Client: My target is a DUF2262 domain-containing protein from Oscillospiraceae: MGHFVSIRGWIECEEGDIIFIKEIMDNFCRNYTKHFIKEETKKLYQKGWQIPNEFINWSAYIFYGADIREYHTDFIKDQIIAIAASNKEIEGYFHVDDDEGNIKVSWKLYKGELIVSERK

The starting design is a 77-residue minibinder: SDLSKFSADNLVEMLEEIIEYLEEQIADPGNEKYTDALKADATVLIAQAKDVIANTQDRPKMVSLIEQMNAIILAAN

Predicted starting complex, target first:
């Protein structure tokens, strides 16, 4: 059996960004072709996104949390890259660890890019 | 995406999932997305994939099969 990666973190945006971010997520669920992934698996992985329906003032925080197959990591990573590229003001931070200690990285959204760094 | 980074166990699981999917698609006589040519190609690749899983689990071969089987799925959709 292959191993899993744990992806957990948050995206900080404005309330007005939510509709566009949801559109990006929906597009990946419909149109992801980089690897074969079963439709039910894509839908399952998308349940890891937690989007608030109430906001405090102008800020919104979107969370992701799931353990997914290591070979499906790009399905989530590429969504986050697309979200970063959509608005340079969006920020965020994710921990990404595998279950065998071979992967221990952060993904940081900053100024339109996703920056990958090793963690200690 | 670079599939060559994945372990043999991961590649076997990926192959098993795509085999199951393709078998379901080509077995349905009402599935108009899969032409006779695509079904024939899928049948050959499925046989090769089952063989490599059962015998060598050669990583380069498994990567090549995943890529070719995915290309059939893309061509059908």
């Amino acid at each position: 059996m292959g191993h899993f990666v744990s992806i957990r973190g948050w995206i900080e945006c404005e309330e007005g960004d939510i509709i566009f971010i949801k559109e990006i997520m929906d597009n990946f669920c419909r149109n992801y072709t980089k690897h074969f992934i079963k439709e039910e698996t894509k839908k399952l992985y998308q349940k890891g996104w937690q989007i608030p329906n109430e906001f405090i003032n102008w800020s919104a925080y979107i969370f992701y949390g799931a353990d997914i197959r290591e070979y499906h990591t790009d399905f989530i990573k590429d969504q986050i890259i697309a979200i970063a590229a959509s608005n340079k003001e969006i920020e965020g931070y994710f921990h990404v660890d595998d279950d065998e200690g071979n992967i221990k990285v952060s993904w940081k959204l900053y100024k339109g890019e996703l920056i990958v760094s090793e963690r200690k | 995406s670079d599939l060559s980074k994945f372990s043999a166990d991961n590649l076997v699981e990926m192959l098993e999932e795509i085999i199951e999917y393709l078998e379901e698609q080509i077995a349905d006589p009402g599935n108009e997305k899969y032409t006779d040519a695509l079904k024939a190609d899928a049948t050959v690749l499925i046989a090769q994939a089952k063989d490599v899983i059962a015998n060598t689990q050669d990583r380069p071969k498994m990567v090549s099969l995943i890529e070719q089987m995915n290309a059939i799925i893309l061509a059908a959709n």

How does it sit?

Consultant: All structures and binding outcomes here are computed predictions, not measurements. The binder gathers around two aromatic target residues. Its F6, in the opening loop, and N10, E13, M14 and E17, on helix 1, surround target Y71. Its I18 and Y21, on helix 1, and I73, on helix 3, rest against target F36. Binder E13 and E20 form salt bridges with target R69 and K38, respectively.

Client: What does D9E do on helix 1?

Consultant: It is predicted to be tolerated, and the starting design remains our baseline, the best so far. Either acid only grazes target M1, so the extra length finds no new partner.

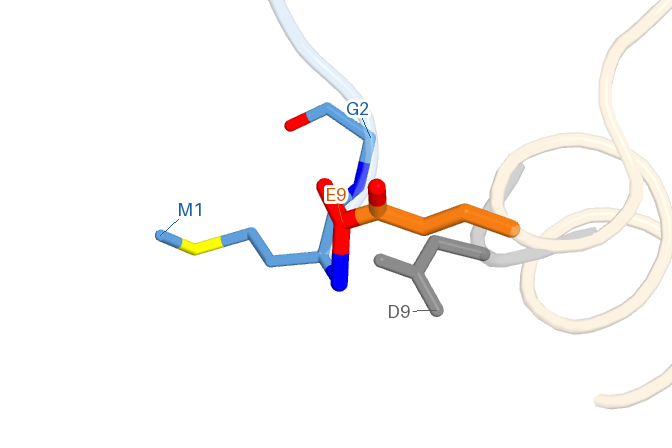
Binder D9E near target M1 and G2, with the old side chain gray, the new one orange and target residues blue. Only one of the repeated predictions is pictured each time, with dashes for its possible hydrogen bonds; the text counts only contacts that most of the models share.

Client: And I18V, further along that helix?

Consultant: The design scores about level with the baseline, so I18 stays. Valine is one carbon smaller but still lies against target F36, suggesting that either branched hydrophobic side chain serves.

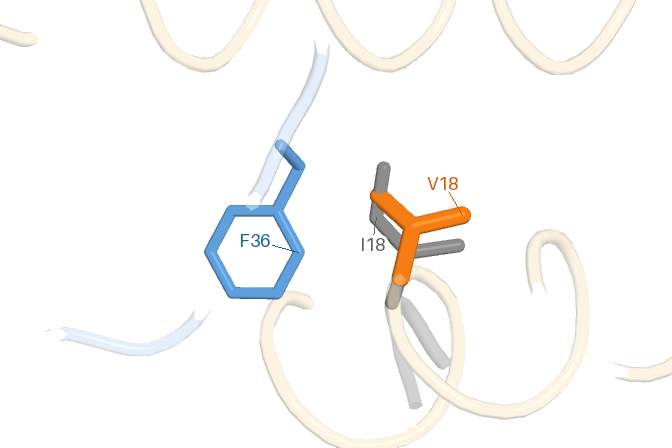
Binder I18V beside target F36.

Client: What about N70H on helix 3?

Consultant: This substitution is predicted to strengthen binding and enters the baseline. Asparagine only skims the target loop from T33 to F36, whereas histidine settles against T33, H35 and F36. Its ring probably supplies a broader surface for that loop while remaining polar.

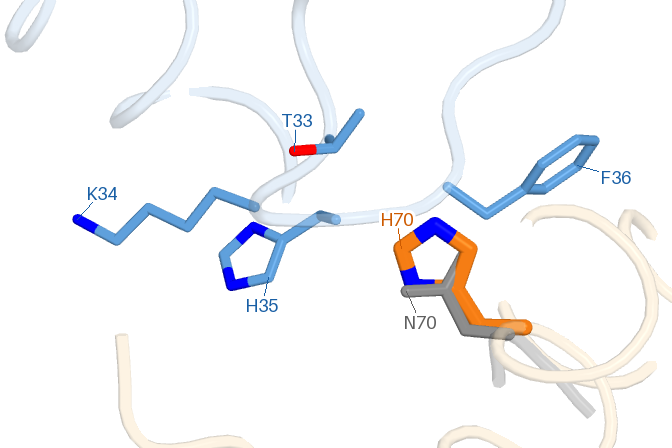
Binder N70H with target T33, K34, H35 and F36.

Client: How does S4V fare in the opening loop?

Consultant: It ranks better and is carried forward. Neither residue keeps contact with the target, but binder D2 gains a hydrogen bond to target H35, and binder F6 now leans on H35 too. Valine may favor a loop shape that presents these neighbors well, even though D2 also approaches the like charge of target D74.

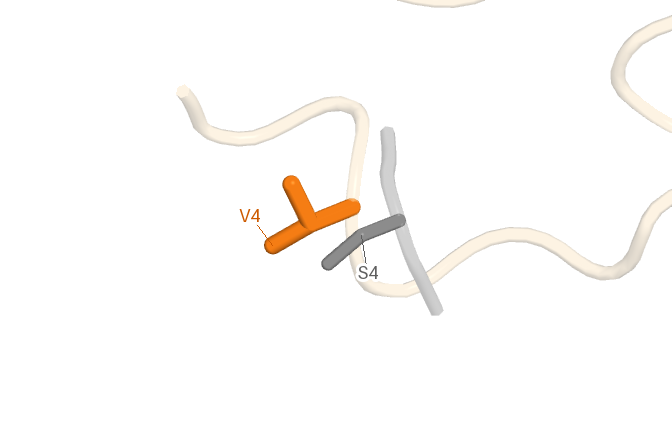
Binder S4V, with no target residue near enough to draw.

Client: Suppose F6W and E17A come together?

Consultant: The pair scores far below the baseline. Binder F6 had fitted against target H35 and Y71, and binder E17 had hydrogen-bonded to Y71. The variant cannot be placed reliably, so its contacts are unknown. Crowding by tryptophan, loss of the glutamate's bond, or both could be responsible.

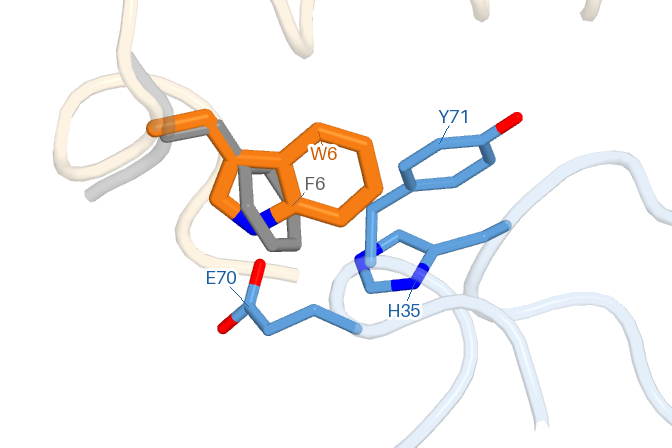
Binder F6W, overlaid on the earlier design's pose, with target H35, E70 and Y71.

Client: What happens with H70E in the binder?

Consultant: It is predicted to weaken binding, so histidine stays. Glutamate still meets target H35 and F36 and adds a hydrogen bond to the F36 backbone, but gives up T33. Binder F6 also loses target H35, and binder N10 its bond to target E70. The new bond apparently cannot repay those losses.

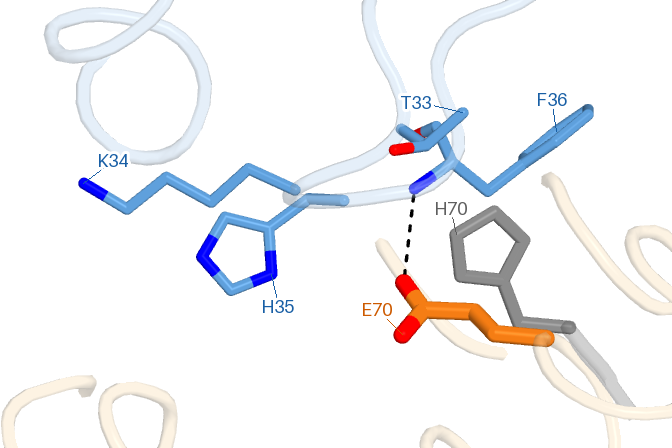
Binder H70E alongside target T33, K34, H35 and F36.

Client: And shortening a helix 1 acid with E20D?

Consultant: That is predicted to be tolerated, though it is not adopted. Aspartate loses the salt bridge to target K38 and has no lasting target contact, so that bridge seems dispensable, at least while the negative charge remains.

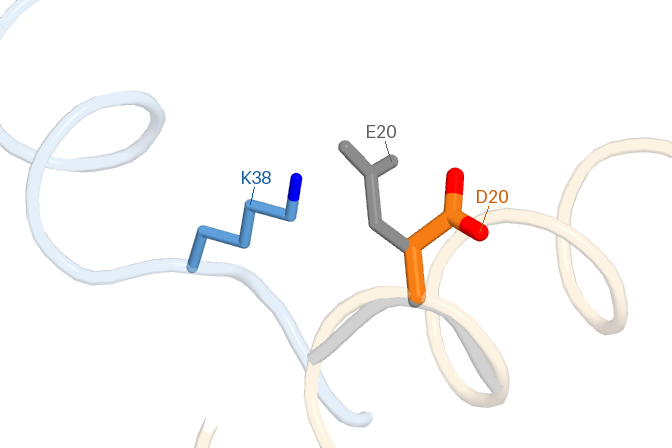
Binder E20D near target K38.

Client: What does F6Y do?

Consultant: The calculation disfavors it. Phenylalanine lies against target H35 and Y71, while tyrosine lies against target E70 and Y71. Binder D2 also trades its hydrogen bond to H35 for a salt bridge with target K34. The added hydroxyl may shift the opening loop away from H35, and F6 is retained.

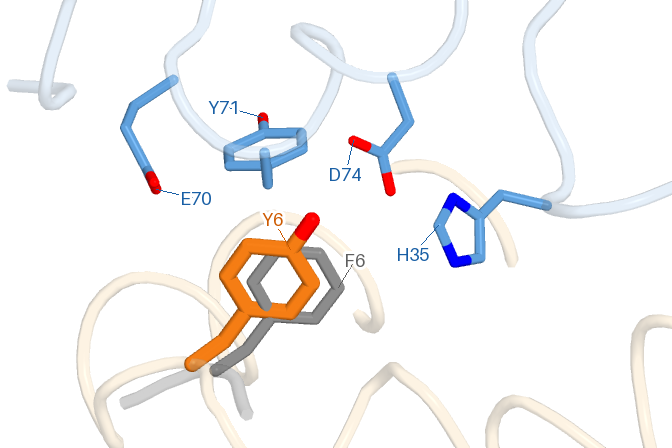
Binder F6Y among target H35, E70, Y71 and D74.

Client: How about E20Q with Y21L on helix 1?

Consultant: This design ranks far worse. Glutamine replaces the salt bridge to target K38 with a hydrogen bond, and leucine still touches target F36, so the contacts hardly explain so large a drop. Losing the charge or the broad aromatic face could matter, but their effects cannot be separated here.

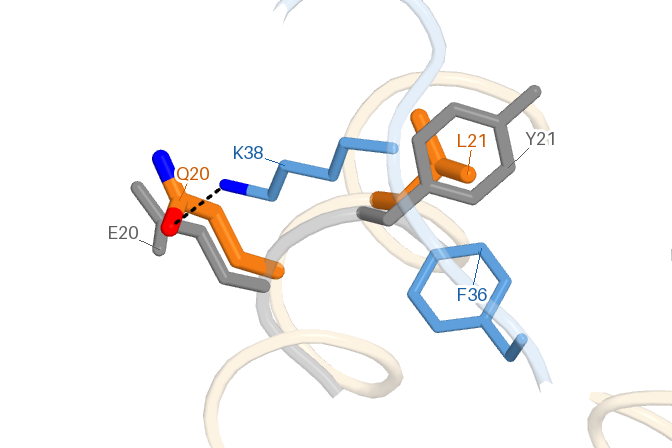
Binder Y21L and E20Q with target F36 and K38.

Client: And F6I combined with E13Y?

Consultant: Together they are predicted to be very damaging. Isoleucine loses target H35 and only brushes Y71. Tyrosine rests on target M1, G2 and Y71, but lacks the glutamate's salt bridge to R69 and hydrogen bond to Y71. Binder D2 loses its bond to H35, and binder K5 a salt bridge with target D74. The opening loop seems to loosen, though neither substitution can be blamed alone.

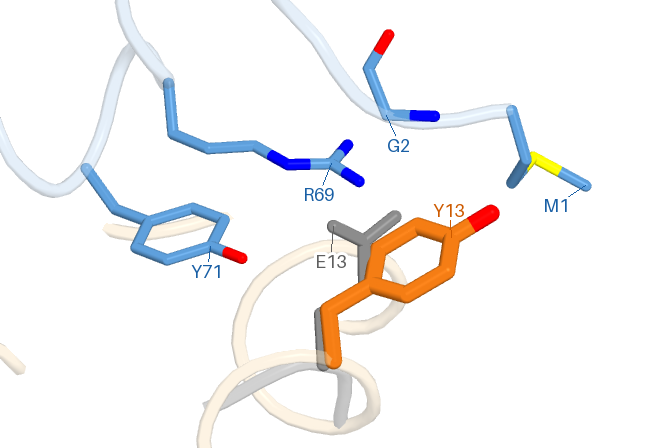
Binder E13Y with target M1, G2, R69 and Y71.

Client: What comes of N10S plus L38Q?

Consultant: The pair scores above the baseline, and both are carried forward. On helix 1, asparagine had hydrogen-bonded to target E70 and pressed against Y71, while serine scarcely reaches either. Binder position 38, on helix 2, has no persistent target contact before or after. The contacts do not explain the gain, and either substitution might account for it.

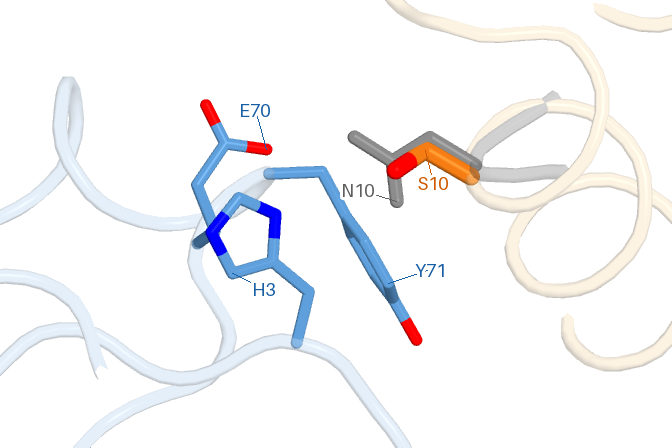
Binder N10S near target H3, E70 and Y71.

Client: What if E13Q removes that glutamate's charge?

Consultant: Predicted binding is about unchanged, and E13 stays. Glutamine hydrogen-bonds to target R69 in place of the salt bridge and remains against Y71. It loses the hydrogen bond to Y71 but gains one to the backbone of target M1, so a neutral polar group appears sufficient.

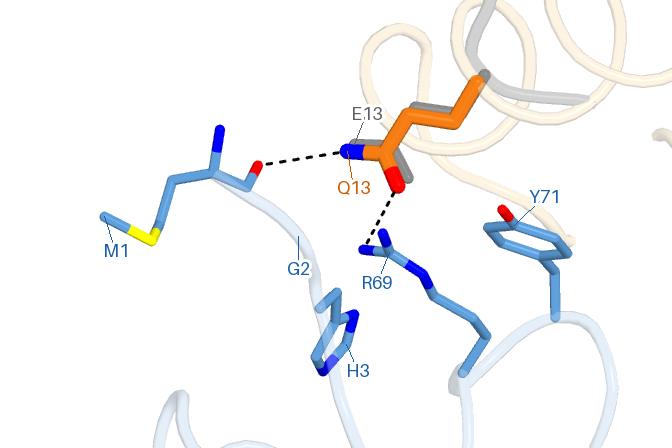
Binder E13Q with target M1, G2, H3, R69 and Y71.

Client: How do E13M and E20K fare together?

Consultant: They are strongly disfavored by the calculation. The two glutamates had paired with target R69 and K38, and no dependable binding arrangement emerges for the variant. Methionine cannot reproduce glutamate's polar bonds, and lysine could repel K38, but both explanations are inferences.

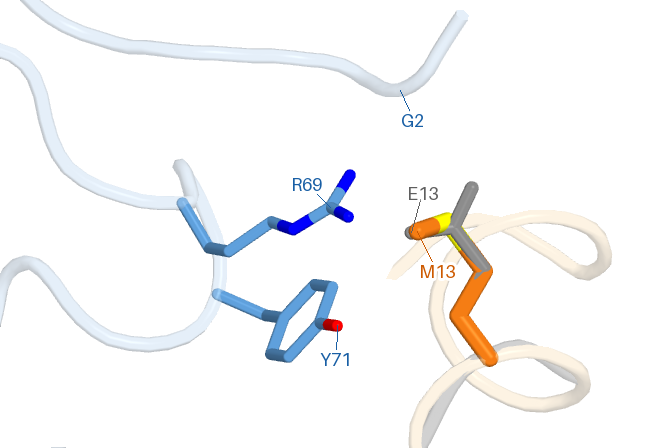
Binder E13M, overlaid on the earlier design's pose, with target G2, R69 and Y71.

Client: And E20I together with H70E?

Consultant: That design scores below the baseline. Isoleucine gives up the bridge to target K38 and finds no replacement. The binder's new glutamate hydrogen-bonds to target H35 and the F36 backbone but loses T33, while binder F6 again parts from H35. H70E ranks worse by itself in an earlier design, so E20I need not be the cause.

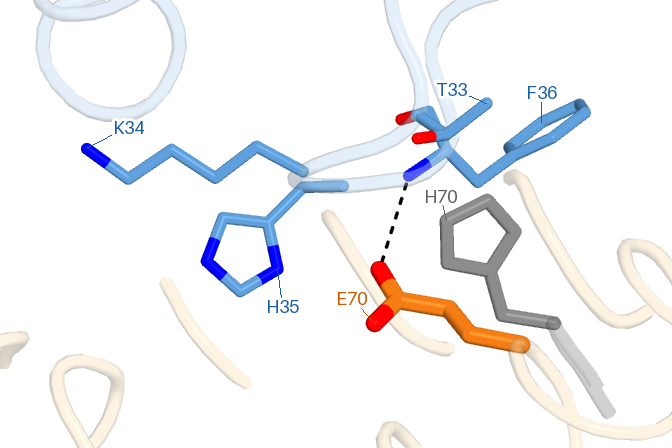
Binder H70E beside target T33, K34, H35 and F36.

Client: What about L3S in the opening loop with H70Y?

Consultant: The combination is predicted to weaken binding greatly. Tyrosine keeps histidine's contacts with target T33, H35 and F36 and adds hydrogen bonds to the T33 and H35 backbone. However, serine hardly reaches H35, where leucine had rested. Binder D2 and F6 also lose their H35 contacts, and binder K5 its bridge to target D74. The cost may lie in the disturbed opening loop, whichever substitution causes it.

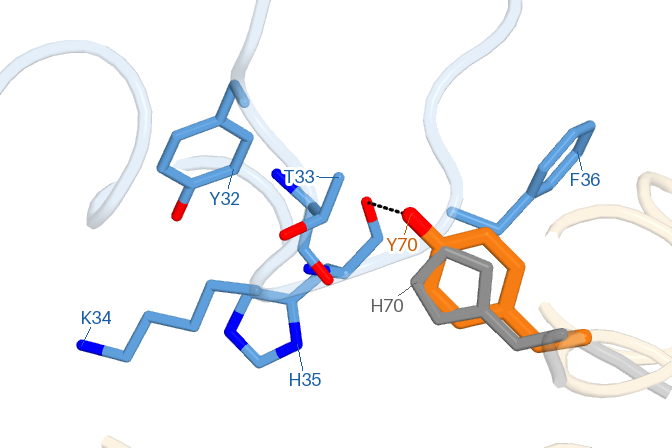
Binder H70Y with target Y32, T33, K34, H35 and F36.

Client: What does E13D do?

Consultant: It ranks about the same, leaving the baseline unchanged. The shorter acid stays against target Y71 but loses both the hydrogen bond to it and the salt bridge with target R69. Neither bond seems essential in this setting.

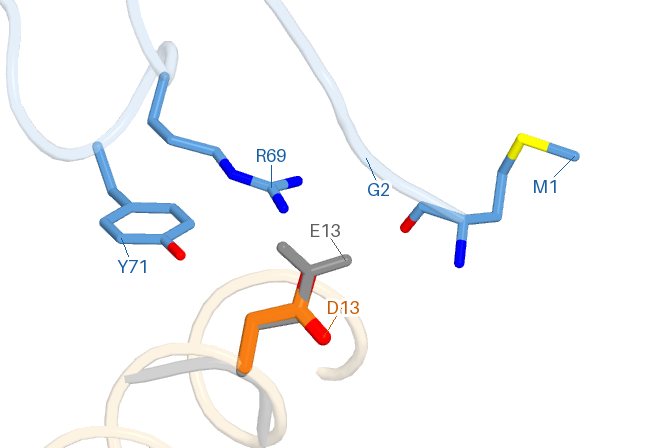
Binder E13D near target M1, G2, R69 and Y71.

Client: Which design is best overall?

Consultant: The one carrying S4V, N10S, L38Q and N70H, which ranks far better than the start and has a confidently predicted interface: SDLVKFSADSLVEMLEEIIEYLEEQIADPGNEKYTDAQKADATVLIAQAKDVIANTQDRPKMVSLIEQMHAIILAAN

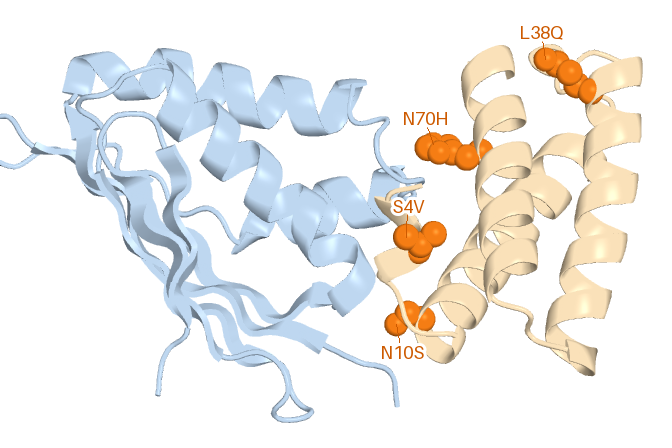
The whole final complex, with the target pale blue, the binder pale orange and side chains that differ from the start as orange spheres.

Client: So what does this target want from a binder?

Consultant: The predictions favor close packing around target Y71 and the target loop from T33 to F36. Binder F6 spans target H35, E70 and Y71, and binder M14 adds to the cover on Y71. Binder I18, Y21 and I73 give target F36 hydrophobic partners, with valine tolerated at 18, and binder L74 meets target T33. At binder position 70, histidine is preferred to asparagine or glutamate.

They also favor an opening loop held against the target, with binder D2 and L3 on target H35, binder K5 paired with target D74, and valine at binder position 4 probably helping indirectly. Binder position 13 accepts glutamate, glutamine or aspartate, all polar and all touching target Y71, while position 20 accepts either acid.

The calculation argues against tyrosine at binder position 6 and glutamate at 70. Other replacements of F6, a large hydrophobic residue at 13, loss of the acid at 20, and L3S, E17A, Y21L or H70Y call for caution, though they appear only in disfavored pairs. Above all, avoid trading the opening loop's hold on target H35 for extra hydrogen bonds, since the designs making that trade rank worse.